# Minibinder designs against glucan endo-1,3-beta-D-glucosidase-like from Capsicum annuum

Target sequence: MEKLNVFSCSLVLLFFTSFCQGAKQGSWCVANWFVEDEQLWAYLVKKCKHKQVCKGNQPGMPCYDPNTNHSHASCILNNQYKKKRNREPCPEDIGMIVHMNPSYGDCFYR

Starting binder sequence: MSKETKREIKALLQEIYEAMERATEDDPEDEDARALFLAAQDLASVVTSSGATSAELRRAVARLAEAADNFTKGNDNTEEIQDLVEEIQELV

In silico complex, binder last:
């Protein structure tokens, strides 16, 4: 029994190094911290031509506040990144991958 | 705020983010680390916003500093983060 643990430990060790890097698998796409507000606004205008995409950004919705382009773009970016169908990669020009859950209050990022 | 000061704050925020990534590899769900991340993100949002006031900026920096003081588990990364926050405080 203990000898199997040594062999399993070796596999678990390799698995741990992969899972330690994969422990970052909790990942979200948020608006890039380092871009200009105008870029975030342009993204919002483009995406919100499709009203369903921006339903979560409407007044009264849990993710509406703070009412900033950064917060609203982040909500849309992450929803597009997490869709089951027609998923979008996190765009490098206006988005960034974060490994800490950006949810706050009643605003939950899936 | 001047474009140069904005650029300097954003550069410091990038260093803070990288230090936070290192500091949280072993416990990405630590609540003090999450509070620090959210405070840094809020400052990034305020600095990016074209309508932010000096008072809003100072409040965001103050909240970041408080979160940095509360995050004591980062070892060398904690000290690095605190030094970077002090540099931001000198700019505002």
């Amino acid at each position: 029994m203990e000898k199997l643990n040594v062999f399993s430990c070796s596999l678990v060790l390799l698995f741990f190094t992969s899972f330690c890097q994969g422990a970052k698998q909790g990942s979200w796409c948020v608006a890039n911290w380092f871009v200009e507000d105008e870029q975030l606004w342009a993204y919002l205008v483009k995406k919100c031509k499709h009203k369903q995409v921006c339903k979560g950004n409407q007044p009264g919705m849990p993710c509406y506040d703070p009412n900033t382009n950064h917060s609203h773009a982040s909500c849309i970016l992450n929803n597009q990144y997490k869709k089951k169908r027609n998923r979008e990669p996190c765009p490098e020009d206006i988005g960034m991958i974060v490994h800490m859950n950006p949810s706050y209050g009643d605003c939950f990022y899936r | 705020m001047s474009k140069e000061t904005k650029r300097e704050i954003k550069a410091l925020l990038q260093e803070i983010y990288e230090a936070m990534e290192r500091a949280t590899e072993d416990d990405p769900e630590d609540e003090d680390a999450r509070a620090l991340f959210l405070a840094a993100q809020d400052l990034a949002s305020v600095v990016t916003s074209s309508g932010a006031t000096s008072a809003e900026l100072r409040r965001a920096v103050a909240r970041l500093a408080e979160a940095a003081d509360n995050f004591t588990k980062g070892n060398d990364n904690t000290e690095e983060i605190q030094d970077l926050v002090e540099e931001i405080q000198e700019l505002v």

All structures and binding outcomes here are computed predictions, not measurements.

## A40→L and A44→L

What is your estimate: do A40→L and A44→L together improve, impair or maintain binding? They likely impair it, so the starting sequence remains the incumbent, the best design so far.

Both alanines sit in the binder's second helix, against target W33. The leucines still touch that ring, and L44 also reaches target H70, but binder Q41 loses its packing against both. The extra bulk may disturb a close fit, despite some new contacts from the first helix.

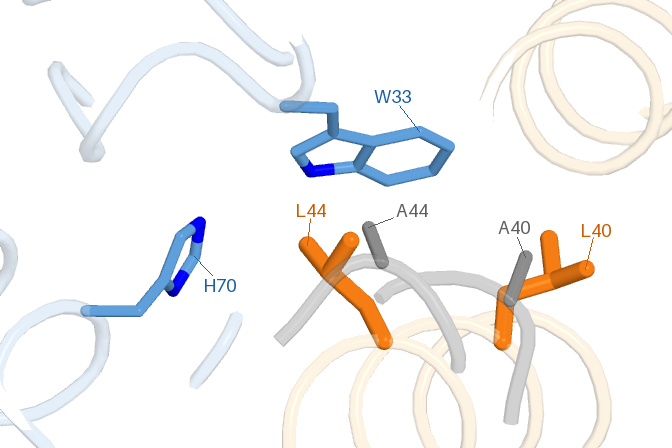
A40→L and A44→L are shown with target W33 and H70, with old side chains in gray, new ones in orange and target residues in blue. Dashes in these pictures mark polar contacts in a single prediction; a bond that most other predictions lack is treated as absent in the text.

## A44→L

Would A44→L alone be a step backward for this binder? Yes, predicted binding worsens.

Leucine again keeps target W33 and adds H70, while binder T24 loses target M100. Enlarging this one position is enough to do harm, probably because space beside W33 is limited. Touching another residue does not necessarily mean fitting better.

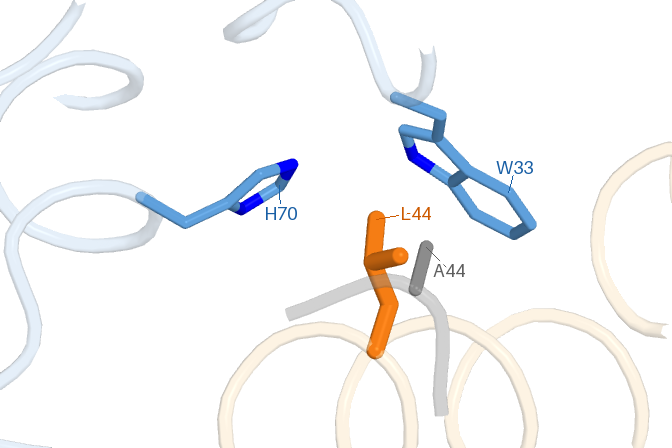
A44→L is shown with target W33 and H70.

## A11→V and M20→L

Is this binder worse than the incumbent after A11→V and M20→L? No, it is predicted to bind better, and both replacements carry forward.

In the first helix, A11 has no stable partner, whereas valine grazes target F34. M20 only brushes target M100, whereas leucine rests against it. Binder L13 also gains contact with target W33. Closer hydrophobic packing plausibly explains the gain, though neither replacement can be credited alone.

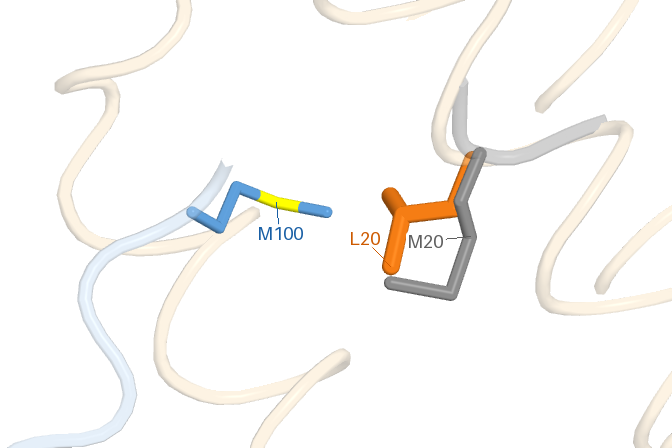
M20→L is shown with target M100.

## A33→F and A40→W

Is the design with A33→F and A40→W a poorer binder than the incumbent? Yes, it is predicted to be far poorer.

In the incumbent's second helix, A33 lightly touches target M100 and A40 lies against target W33. With two large aromatics there, the binder cannot be placed reliably on the target. Crowding is a reasonable guess, but there are no dependable contacts to confirm it.

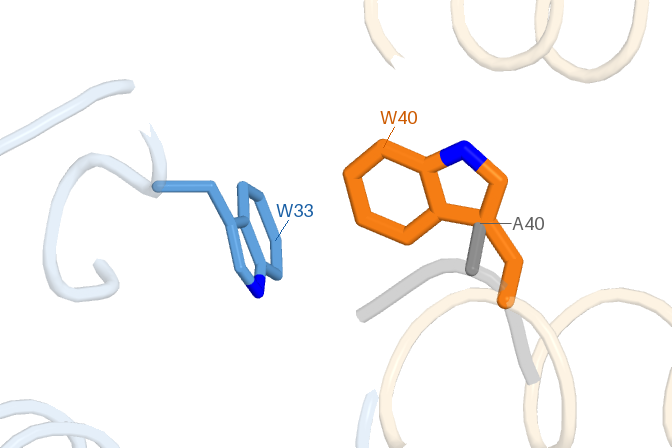
A40→W is shown with target W33.

## S49→D

Is S49→D expected to increase the binder's affinity for the target? Yes, an increase is expected, and this design becomes the incumbent.

S49, in a binder loop just after the second helix, makes only glancing contact with target D37. Aspartate puts a negative charge near that acidic residue, which would ordinarily be unfavorable. The contacts do not explain this gain.

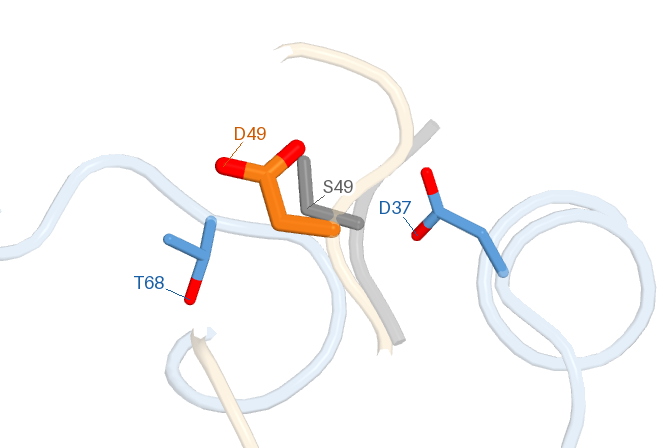
S49→D is shown with target D37 and T68.

## A44→W

Does A44→W improve, impair or maintain binding? It likely impairs it severely.

Alanine's methyl group fits against target W33, but with tryptophan no trustworthy bound arrangement emerges. Taken with the milder loss for leucine, this suggests that the cost at this second-helix position grows with side-chain size.

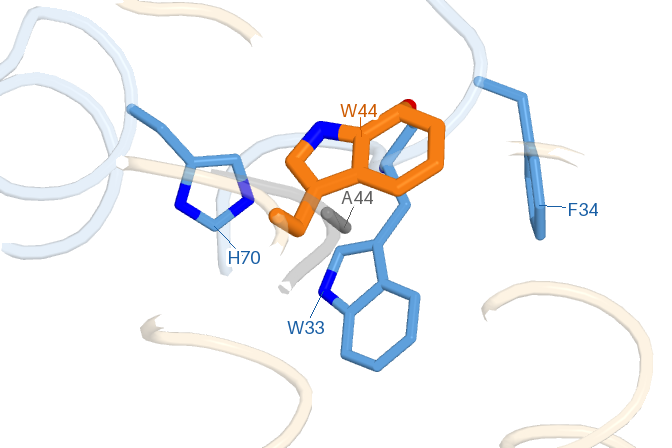
A44→W is shown with target W33, F34 and H70.

## F37→M

Would F37→M be a step backward? Yes, modelled binding worsens greatly.

From the binder's second helix, F37 spans target W33, V98, M100 and P102. Methionine retains only M100 and P102, and binder V11, L13 and Y17 also lose packing contacts. A flexible chain, although hydrophobic, seems unable to cover this patch as the broad ring does.

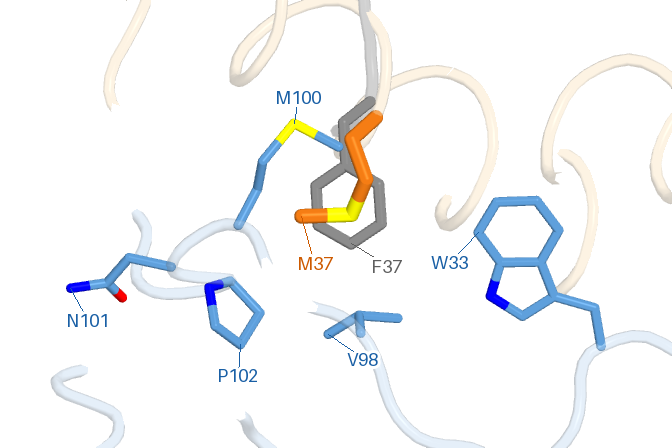
F37→M is shown with target W33, V98, M100, N101 and P102.

## V11→E

Is the binder worse than the incumbent after V11→E? No, it is predicted to bind about the same, and valine stays.

Both side chains touch target F34 from the first helix. Glutamate's methylene groups may supply that contact while its charge stays exposed to water.

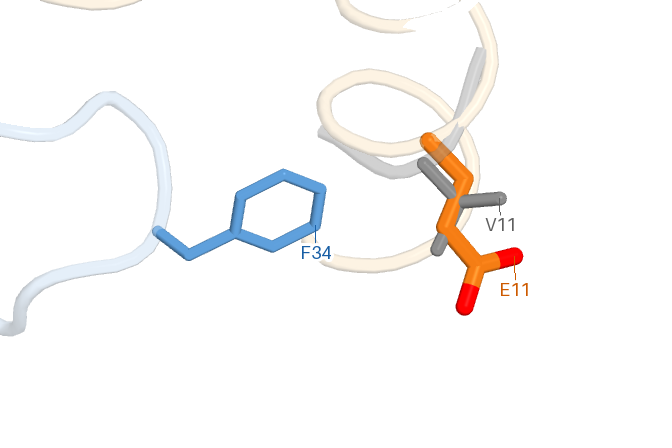
V11→E is shown with target F34.

## K10→I and F37→T

Is the design with K10→I and F37→T a poorer binder than the incumbent? Yes, the prediction is a much poorer binder.

K10, in the binder's first helix, lies along target W33 and F34 and hydrogen-bonds to the backbone of target V35. Isoleucine has no side-chain donor, and threonine lacks the broad surface of binder F37. The resulting complex is too uncertain to read, and this design cannot separate the two effects.

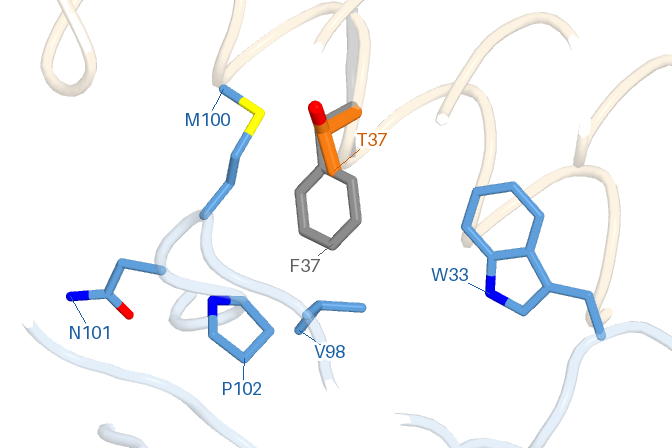
F37→T is shown with target W33, V98, M100 and P102, with the variant laid onto the earlier design's pose.

## S45→E

Is S45→E expected to increase affinity? No, essentially no change is expected, and serine stays.

In the second helix, S45 hydrogen-bonds to target T68 and touches target H70. Glutamate keeps only the H70 contact, suggesting that the hydrogen bond contributes little overall.

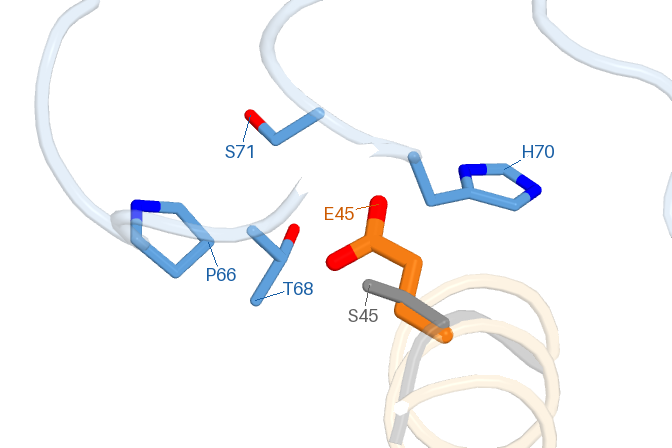
S45→E is shown with target P66, T68, H70 and S71.

## K10→M and S45→T

Do K10→M and S45→T improve, impair or maintain binding? They likely impair it.

Methionine keeps target F34 but gives up W33 and the hydrogen bond to V35. Threonine touches target T68 and H70 without serine's hydrogen bond, and a new salt bridge from binder K6 to target E36 does not make up the difference. Since S45→E loses the T68 bond harmlessly, removing lysine is the likelier cause, though it is not tested alone.

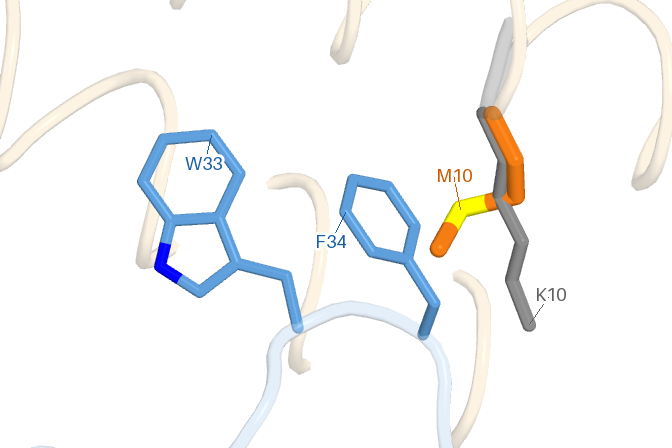
K10→M is shown with target W33 and F34, with the old binder laid onto the new pose.

## K10→F and Y17→N

Would K10→F with Y17→N be a step backward? Yes, predicted binding worsens sharply.

Phenylalanine preserves contact with target W33 and F34 but lacks the bond to V35. Y17, in the binder's first helix, touches target W33 and V98 and hydrogen-bonds to the H99 backbone. The shorter asparagine reaches only W33, and binder E21 also loses its bond to target H99. Both replacements may contribute.

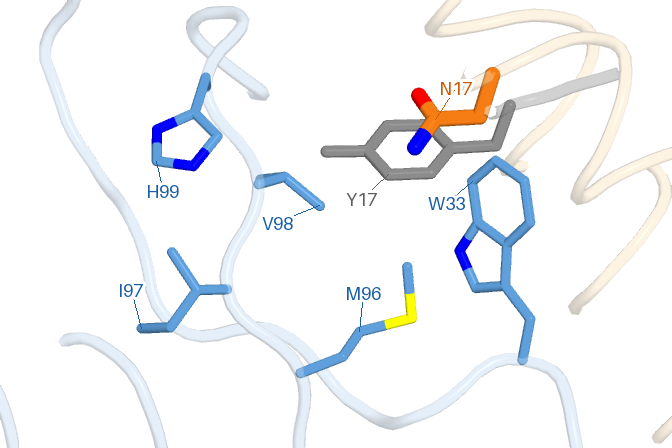
Y17→N is shown with target W33, M96, I97, V98 and H99.

## Y17→I

Is the binder worse than the incumbent after Y17→I? Yes, it is predicted to bind worse.

Like asparagine, isoleucine keeps only target W33, and the bonds from binder positions 17 and 21 to target H99 disappear. Binder F37 and A40 also lose touch with W33. Hydrophobicity alone seems insufficient here without tyrosine's reach and hydroxyl group.

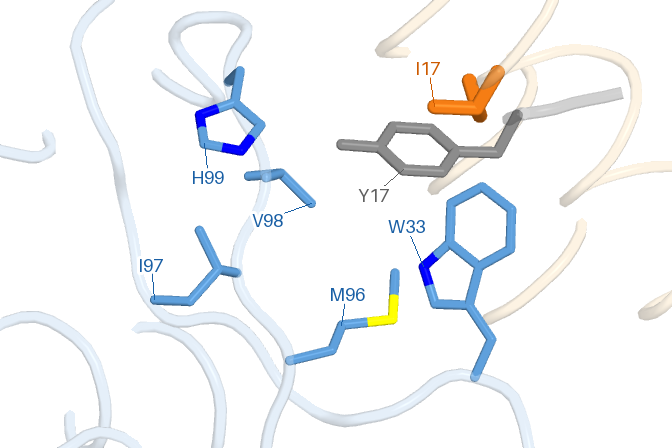
Y17→I is shown with target W33, M96, I97, V98 and H99.

## F37→T

Is the design with only F37→T a poorer binder than the incumbent? Yes, its computed binding is far poorer.

Even with binder K10 intact, no reliable complex is predicted. Small, polar threonine probably leaves uncovered the hydrophobic target patch around V98, M100 and P102, in keeping with the loss seen for methionine.

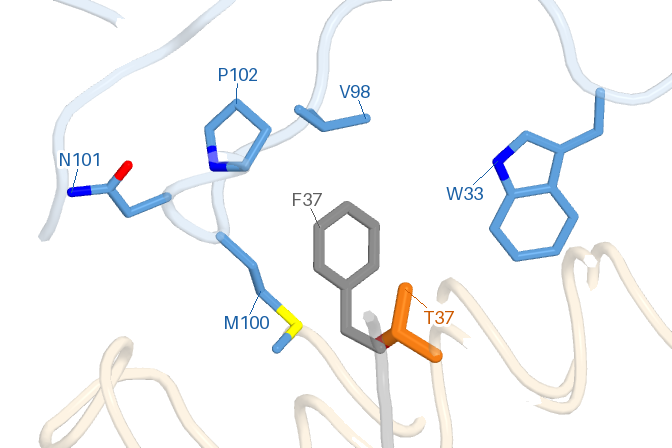
F37→T is shown with target W33, V98, M100, N101 and P102.

## E29→W and A40→W

Are E29→W and A40→W expected to increase affinity? No, a large decrease is expected.

E29 sits in a binder loop with no lasting target contact, while A40 meets target W33. The new design has no dependable placement on the target. Both designs containing A40→W behave this way, which points to crowding at position 40, although neither isolates it.

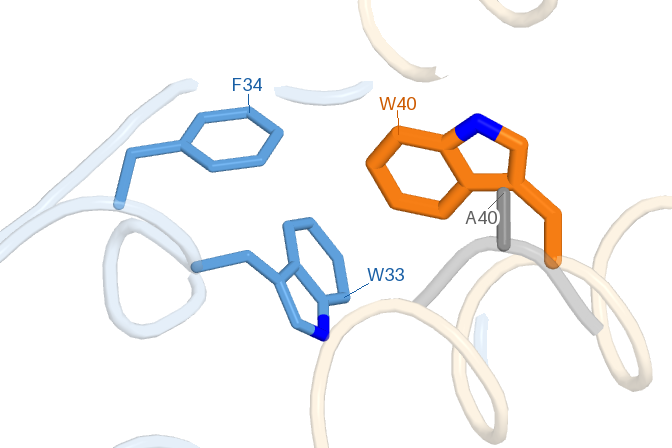
A40→W is shown with target W33 and F34.

## T48→R

Does T48→R improve, impair or maintain binding? It likely impairs it greatly.

At the end of the second helix, T48 rests against target D37. Arginine might seem a natural partner for that acid, but it instead touches target L40 and H70 and hydrogen-bonds to the W33 backbone. Meanwhile, binder K10 loses its bond to target V35, and binder Y17 switches its bond from target H99 to I97. The long side chain may gain its contacts by shifting the rest of the interface.

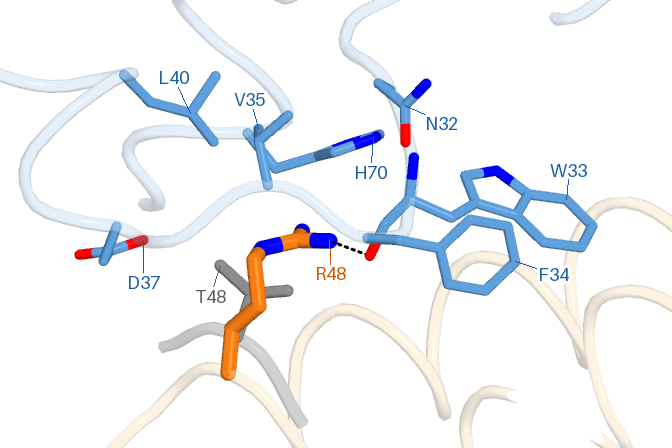
T48→R is shown with target residues including W33, V35, D37, L40 and H70.

## Q41→M

Would Q41→M be a step backward for this binder? No, it is predicted to be a large step forward, and this design becomes the incumbent.

In the second helix, Q41 touches target W33. Methionine keeps that contact and also reaches V30, in a target strand. Binder Q14 gains contact with W33, while binder F37 loses it. Methionine is similar in length to glutamine but nonpolar, so it probably suits this hydrophobic site without the cost of burying an amide.

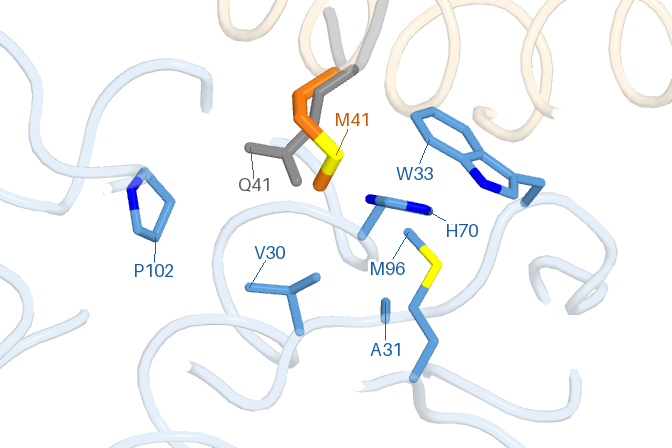
Q41→M is shown with target V30, A31, W33, H70, M96 and P102.

## What this target wants from a binder

The best design carries A11→V, M20→L, Q41→M and S49→D. It is predicted to bind far better than the start, with a confidently modelled interface.

Final sequence: MSKETKREIKVLLQEIYEALERATEDDPEDEDARALFLAAMDLASVVTDSGATSAELRRAVARLAEAADNFTKGNDNTEEIQDLVEEIQELV

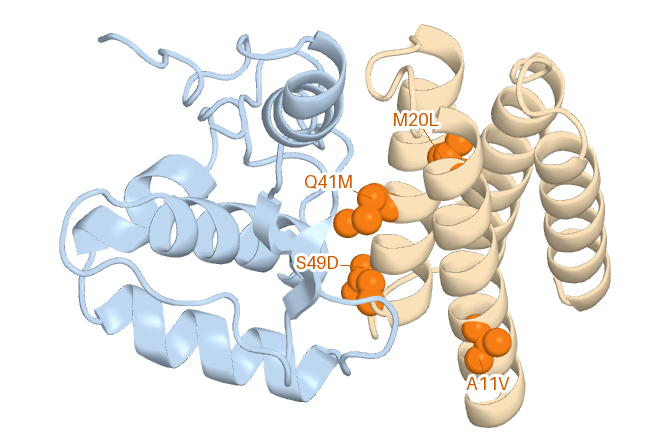
The whole final complex is shown with the target in pale blue, the binder in pale orange and side chains that differ from the start as orange spheres.

The predictions favor a binder that surrounds target W33 and covers the hydrophobic surface at target V98, M100 and P102. On the binder's second helix, that means an aromatic ring at 37, a flexible nonpolar methionine at 41, and small alanines at 40 and 44. On its first helix, they favor Y17 and probably K10, each combining packing with a hydrogen bond to the target backbone. Binder V11 and L20 help as a pair, and D49 helps for reasons that remain unclear. Positions 11 and 45 each tolerate glutamate.

The predictions disfavor bulk at binder position 44 and probably 40, removal of the rings at 17 and 37, and arginine at 48.